# Side-chain changes in a minibinder against a response regulator receiver protein

The target is a response regulator receiver protein from Alphaproteobacteria.

Target sequence: MKIERVLIVDDSNADLFLSELVIKKHDKNIEIQTAYNGREALEILDSLDVQPDIIFLDINMPEMNGHEFLEIYNQRTDQTSVVIMLTSSDQKIDIEKATAYDCVKHFFTKPLDEDDLKMLALENFS

Starting binder sequence: SLEAILEEYTDPEEVAHVAAFEAAHDILIDRRRRGQLSDEEAHARLKPAVEELLRILRALEEARQ

This is the structural model for those sequences.
Amino acid sequence: MKIERVLIVDDSNADLFLSELVIKKHDKNIEIQTAYNGREALEILDSLDVQPDIIFLDINMPEMNGHEFLEIYNQRTDQTSVVIMLTSSDQKIDIEKATAYDCVKHFFTKPLDEDDLKMLALENFS
Amino acid sequence: SLEAILEEYTDPEEVAHVAAFEAAHDILIDRRRRGQLSDEEAHARLKPAVEELLRILRALEEARQ
Repeated sequence: MKIERVLIVDDSNADLFLSELVIKKHDKNIEIQTAYNGREALEILDSLDVQPDIIFLDINMPEMNGHEFLEIYNQRTDQTSVVIMLTSSDQKIDIEKATAYDCVKHFFTKPLDEDDLKMLALENFS
Repeated sequence: SLEAILEEYTDPEEVAHVAAFEAAHDILIDRRRRGQLSDEEAHARLKPAVEELLRILRALEEARQ
């Protein structure tokens, strides 16, 4: 897929910085937006004329966590983004719950790796 | 946006700190690729290093008039 626009959803400034650094190293022209939880992510998605190609989504966040975000996002008729889980959780229950949503294409553990981005760029999520 | 912040590091001291962090990051990622670190071990080392970097960058920004 062509990656032009990314939304990163994570409550940690450190993890946001790490992910942004890796994404920019991969392709400096990628437009990056960030949200600190699922509610902010939904507000950003509602405001955008052009939806992100990829949403990188953490699970453990205050107010609205990643699972709660997915439940709401899955009901939207305008869900066109590929969701990639990017989280420190490796628990089987979290993997099973997240990957049950059709929009979730991969479950990655932190930190984001440039090789993972290269793989995503080569995939076709038609 | 955060992407604009990353591209606007023009102060030589800020650039040096970011470059040093990137070099350390690349070393840790290479060790993970070789199977010498798990994802969890790499993240546990990187996260505090980023927190320290962000503290340094914030202090440098505040010192600038």

All structures and effects on binding described here are computed predictions, not measurements.

## 1. Leu2Phe and Glu51Pro

With Leu2Phe and Glu51Pro, the binder scores far below the starting design, which remains the current lead. Originally, Leu2 in the binder's helix 1 has no consistent target contact, and Glu51 in its helix 3 only grazes target Ala14. The variant cannot be placed reliably on the target. Proline may disrupt helix 3, which supplies much of the interface, but the changes are not tested separately.

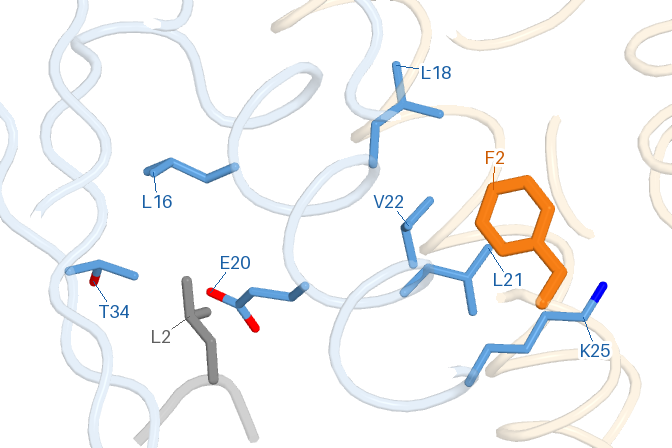
Leu2Phe is overlaid on the earlier pose, with the old side chain gray, the new one orange and target residues, including Glu20, Leu21 and Lys25, blue. Here and below, any dashes link polar atoms that lie close in one sampled model; some don't hold up in repeat predictions, and the text doesn't count them.

## 2. Asp26Leu and Leu54Arg

Combining Asp26Leu with Leu54Arg gives a design that scores far below the current lead. Binder Asp26, in helix 2, forms a salt bridge with target Lys25, while binder Leu54 rests against target Asn13 and Phe17. Leucine cannot keep that bridge, and arginine brings charge to a partly aromatic patch. Either could explain why no clear binding mode emerges.

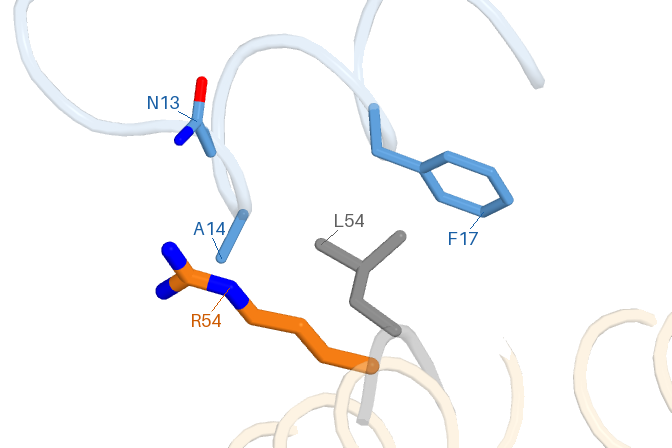
Leu54Arg is superimposed on the earlier pose beside target Asn13, Ala14 and Phe17.

## 3. Leu46Arg

Leu46Arg alone scores far below the current lead. Binder Leu46, in helix 3, lies against target Leu18 and Pro111, whereas the arginine variant has no dependable placement. This nonpolar site probably accommodates a long, charged side chain poorly.

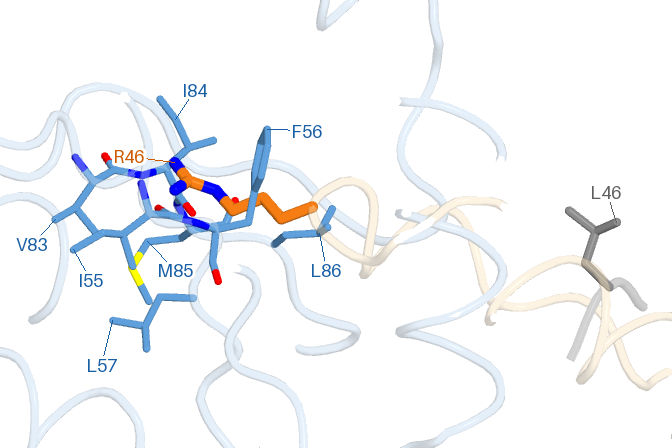
Leu46Arg is laid onto the earlier pose, with target Ile55 to Leu57 and Val83 to Leu86 drawn.

## 4. Ala42Ser and His43Arg

The design carrying Ala42Ser and His43Arg scores far below the current lead. Both original helix 3 residues contact target Pro111, and binder His43 also meets target Lys110 and hydrogen-bonds to target Asp15. The new complex is too uncertain to assign contacts. Serine adds polarity against a proline ring, and arginine may lose the hydrogen-bond geometry or repel the target's lysine.

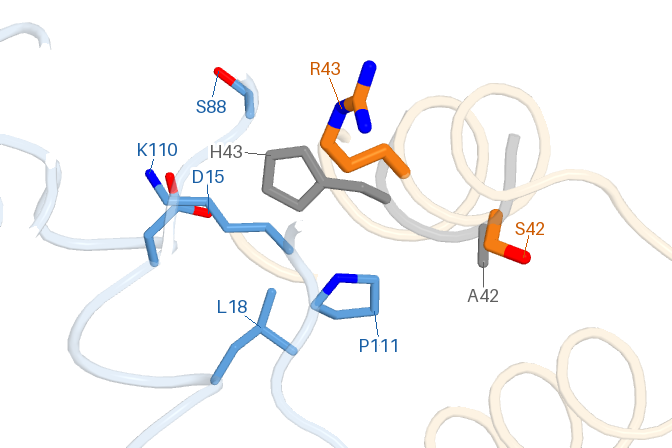
Ala42Ser and His43Arg are overlaid on the earlier pose near target Asp15, Lys110 and Pro111.

## 5. Tyr9Arg and Leu54Tyr

Tyr9Arg with Leu54Tyr scores about level with the current lead, and neither is kept. The binder's loop residue 9 loses a marginal contact with target Phe17, while its Tyr54 meets target Asn13 and Phe17 as leucine did. Elsewhere, binder Leu2 reaches target Phe17 and Leu21, binder His43 shifts its packing from target Pro111 to Asp15, and binder Glu22 loses its salt bridge to target Lys25. Position 54 appears to have room for a ring.

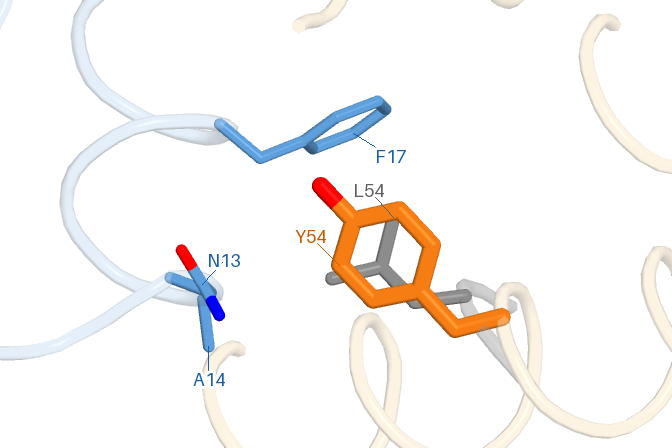
Leu54Tyr is shown with target Asn13, Ala14 and Phe17.

## 6. Ile29Met

Ile29Met scores above the current lead and is carried forward. In the binder's helix 2, isoleucine only brushes target Pro111 and Asp113, but methionine settles against both. Its longer, flexible chain plausibly fills a gap that the branched isoleucine leaves open. A salt bridge also appears between binder Glu8 and target Lys24.

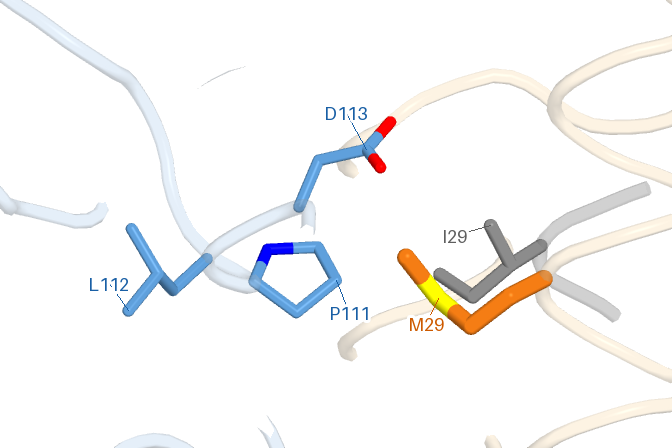
Ile29Met is shown beside target Pro111, Leu112 and Asp113.

## 7. Phe21Val and Arg33Gln

Together, Phe21Val and Arg33Gln score far below the current lead. Binder Phe21, in helix 2, covers target Phe17, Leu18 and Leu21, and binder Arg33 forms a salt bridge with target Asp115. Valine offers much less hydrophobic surface and glutamine lacks the charge, so either loss may be why the variant finds no convincing position.

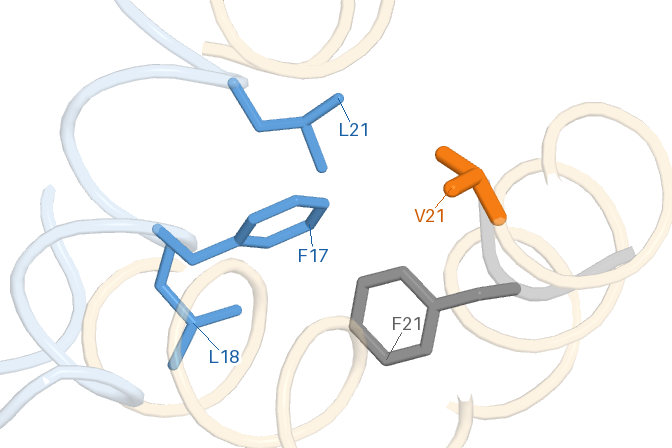
Phe21Val is superimposed on the earlier pose with target Phe17, Leu18 and Leu21.

## 8. Val50Met and Arg58Gln

After Val50Met and Arg58Gln, the design scores far below the current lead. Binder Val50, in helix 3, nestles among target Ala14, Phe17 and Leu18, while binder Arg58 has no lasting target contact. The variant's placement is unresolved. Crowding by methionine in a site suited to valine is the likelier cause, although an effect of Arg58Gln cannot be excluded.

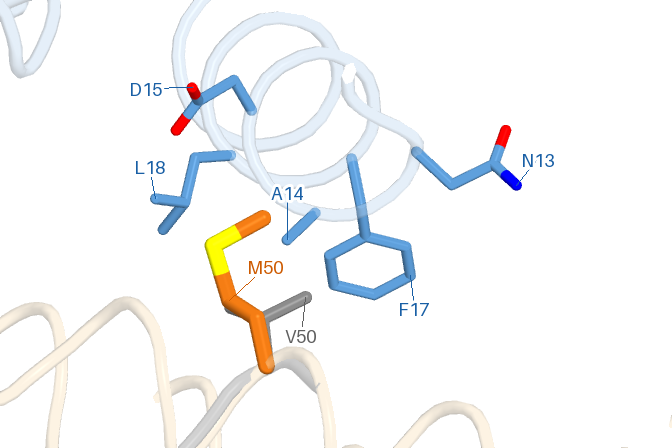
Val50Met is overlaid on the earlier pose near target Ala14, Phe17 and Leu18.

## 9. Leu53Phe

The single change Leu53Phe scores below the current lead. Either side chain at this helix 3 position contacts target Phe17, but the variant loses contacts elsewhere: binder Phe21 with target Leu18, binder Ala4 with target Lys28, and the salt bridge from binder Glu8 to target Lys24. The larger ring may nudge the binder out of register.

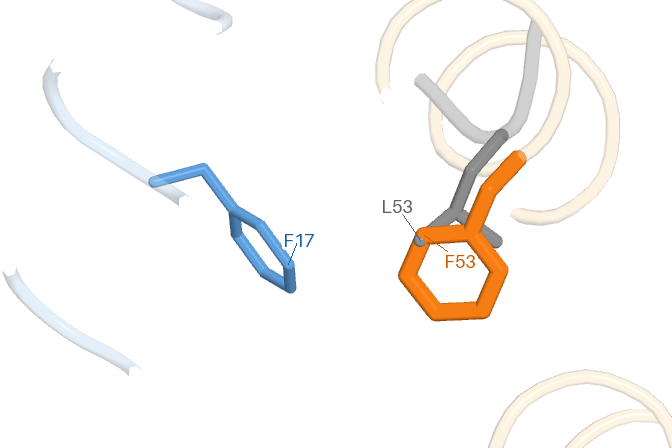
Leu53Phe is shown against target Phe17.

## 10. Ala42Gln and Leu53Phe

Paired with Ala42Gln, Leu53Phe scores far below the current lead. Binder Ala42 and Leu53 originally meet target Pro111 and Phe17, respectively, and the variant yields no trustworthy complex. Because Leu53Phe alone costs less, glutamine appears to add to the damage, perhaps because the spot against the target's proline suits a small, nonpolar side chain.

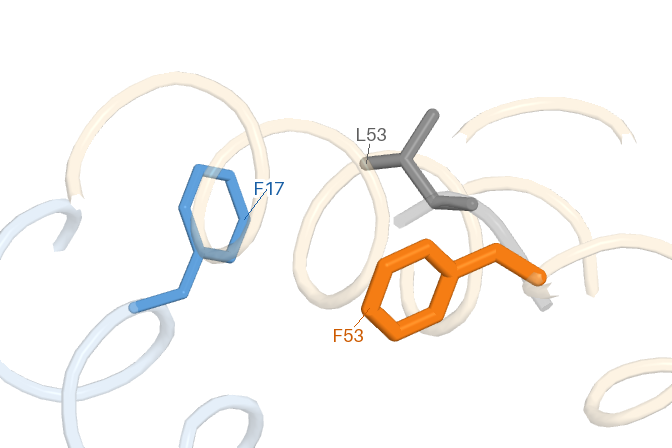
Leu53Phe is drawn with target Phe17.

## 11. Leu2Tyr and Leu54Phe

The design with Leu2Tyr and Leu54Phe scores above the current lead and replaces it. Binder Tyr2 reaches target Phe17, where leucine had no regular contact, and binder Phe54 keeps the contacts with target Asn13 and Phe17. Binder Glu22 now meets target Leu21, while binder Ala4, Ile5 and Glu8 lose their respective contacts with target Lys28, Leu21 and Lys24. Added aromatic surface around target Phe17 may outweigh those losses, though neither change can be credited alone.

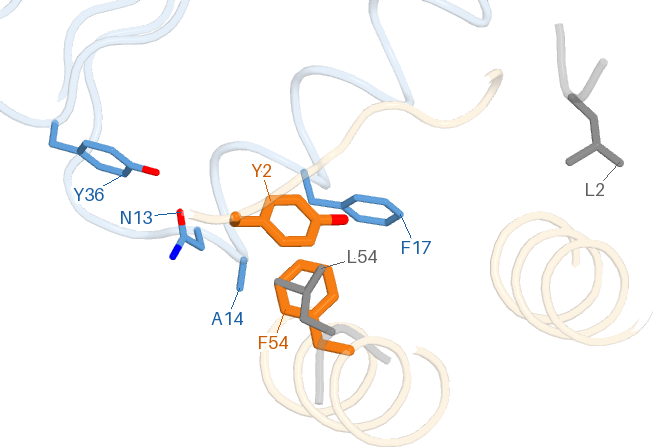
Leu2Tyr and Leu54Phe are shown with target Asn13, Ala14, Phe17 and Tyr36.

## 12. Asp39Ser and Glu62Ala

Asp39Ser plus Glu62Ala scores above the current lead, and both helix 3 changes are kept. Binder Asp39 lies against target Thr109 and hydrogen-bonds to it, whereas serine only skims target Thr109, Lys110 and Pro111. Binder position 62 has no persistent target contact in either form. The contacts do not explain the gain.

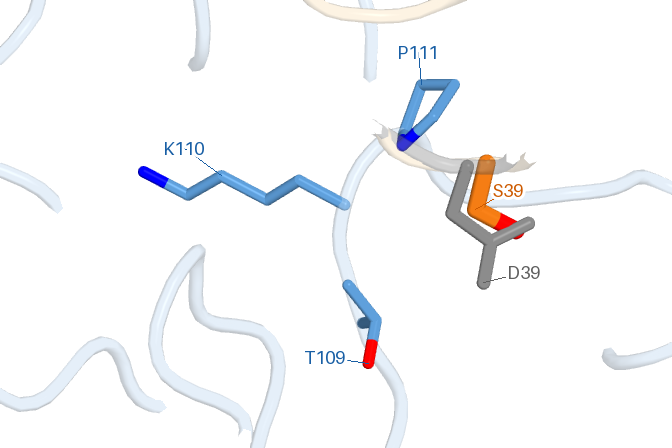
Asp39Ser is shown near target Thr109, Lys110 and Pro111.

## 13. Asp30Ala

Asp30Ala scores roughly the same as the current lead and is not adopted. Neither side chain at this helix 2 position engages the target consistently, which fits the neutral result.

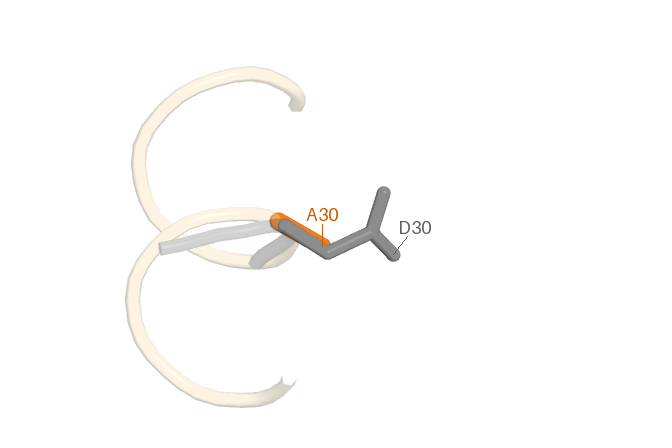
Asp30Ala is shown with no target residue close enough to draw.

## 14. Ile5Met and Arg33Tyr

With Ile5Met and Arg33Tyr, the design scores below the current lead. Binder position 5, in helix 1, contacts target Phe17 before and after. Binder Arg33 now forms its salt bridge with target Asp113, and tyrosine trades this for a glancing contact with target Asp115. Binder Ala42 also parts from target Pro111. Losing a positive charge beside these acidic residues is a plausible cause, but it is not isolated.

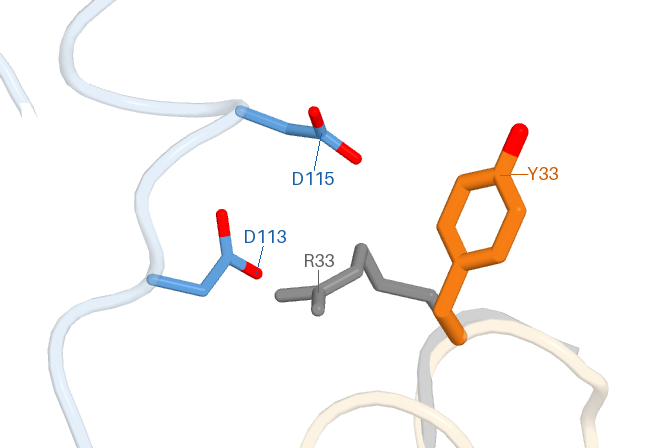
Arg33Tyr is shown with target Asp113 and Asp115.

## 15. Ile5Trp and His25Met

Ile5Trp combined with His25Met scores below the current lead. Binder Trp5 fails to keep isoleucine's contact with target Phe17. In helix 2, binder Met25 retains histidine's contact with target Leu21 and adds target Lys25, and binder Glu3 gains a backbone hydrogen bond to target Glu20. These additions may not make up for a tryptophan that seems too bulky for its site.

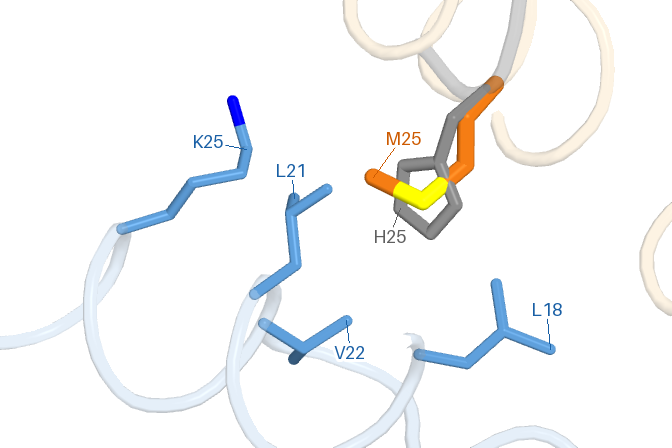
His25Met is shown among target Leu18, Leu21, Val22 and Lys25.

## 16. Glu22Asp and Leu53His

The pairing of Glu22Asp and Leu53His scores far below the current lead. Binder position 22 exchanges contact with target Leu21 for a salt bridge to target Lys25, and binder His53 still meets target Phe17. Binder Ile5 gains target Leu21, but binder Tyr2 loses its contacts with target Phe17 and Glu20, including a backbone hydrogen bond to the latter. As with Leu53Phe, a ring may fit poorly here, especially a polar one, although Glu22Asp could contribute.

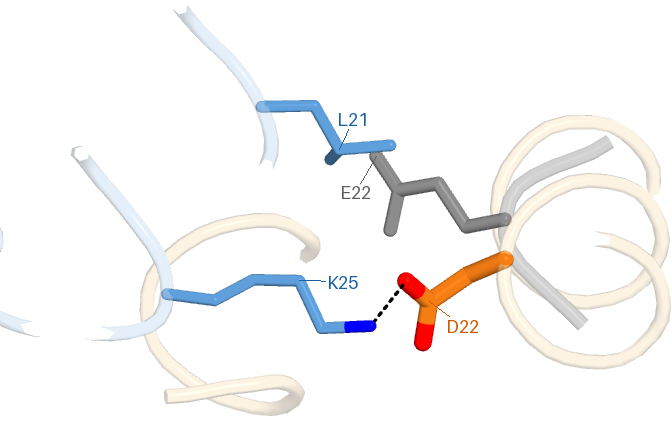
Glu22Asp is shown beside target Leu21 and Lys25.

## 17. Leu46Tyr

On its own, Leu46Tyr scores far below the current lead. Tyrosine still contacts target Leu18 and Pro111. Binder Arg32 gains packing and a hydrogen bond to the backbone of target Pro111, while binder Arg33 loses its packing against target Asp113. These shifts hardly explain so large a drop, but together with Leu46Arg the result suggests a site that disfavors larger, more polar side chains.

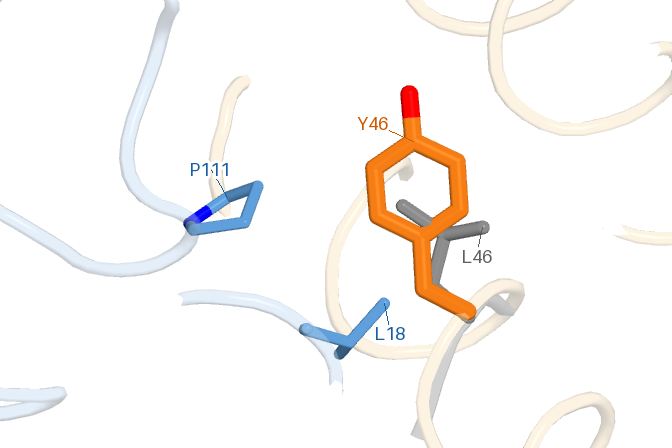
Leu46Tyr is shown with target Leu18 and Pro111.

## The final design and what the target favors

Design 12 is the best overall. It carries Leu2Tyr, Ile29Met, Asp39Ser, Leu54Phe and Glu62Ala, scores far above the starting design and has a confidently predicted interface.

Final binder sequence: SYEAILEEYTDPEEVAHVAAFEAAHDILMDRRRRGQLSSEEAHARLKPAVEELFRILRALEAARQ

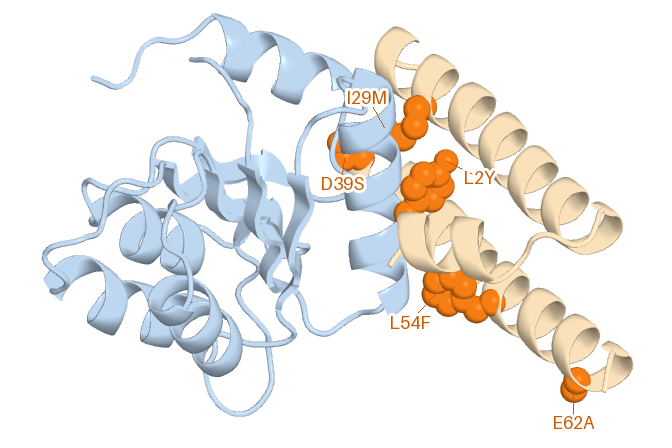
The final complex shows the target in pale blue and the binder in pale orange, with side chains that differ from the start as orange spheres.

The predictions favor a closely fitted hydrophobic center over target Ala14, Phe17, Leu18, Leu21 and Pro111. On the binder, that means aromatic Phe21, aliphatic Ile5, Leu46, Val50 and Leu53, small Ala42 and flexible Met29. Single changes support the choices at positions 29, 46 and 53, while the others rest on paired changes. Added rings are favored at binder positions 2 and 54, where tyrosine and phenylalanine together border target Phe17.

Around this center, the modelled interface keeps complementary polar partners: binder His43 and Lys47 with target Asp15, binder Arg32 and Arg33 with target Asp113, and binder Glu3 and Asp26 with target Lys24 and Lys25, respectively.

The predictions argue against extra bulk or polarity at binder positions 46 and 53, and probably at 42 and 50. Less directly, they disfavor shrinking the binder's Phe21, placing tryptophan at its position 5, removing the charges at its positions 26 and 33, and putting proline in its helix 3.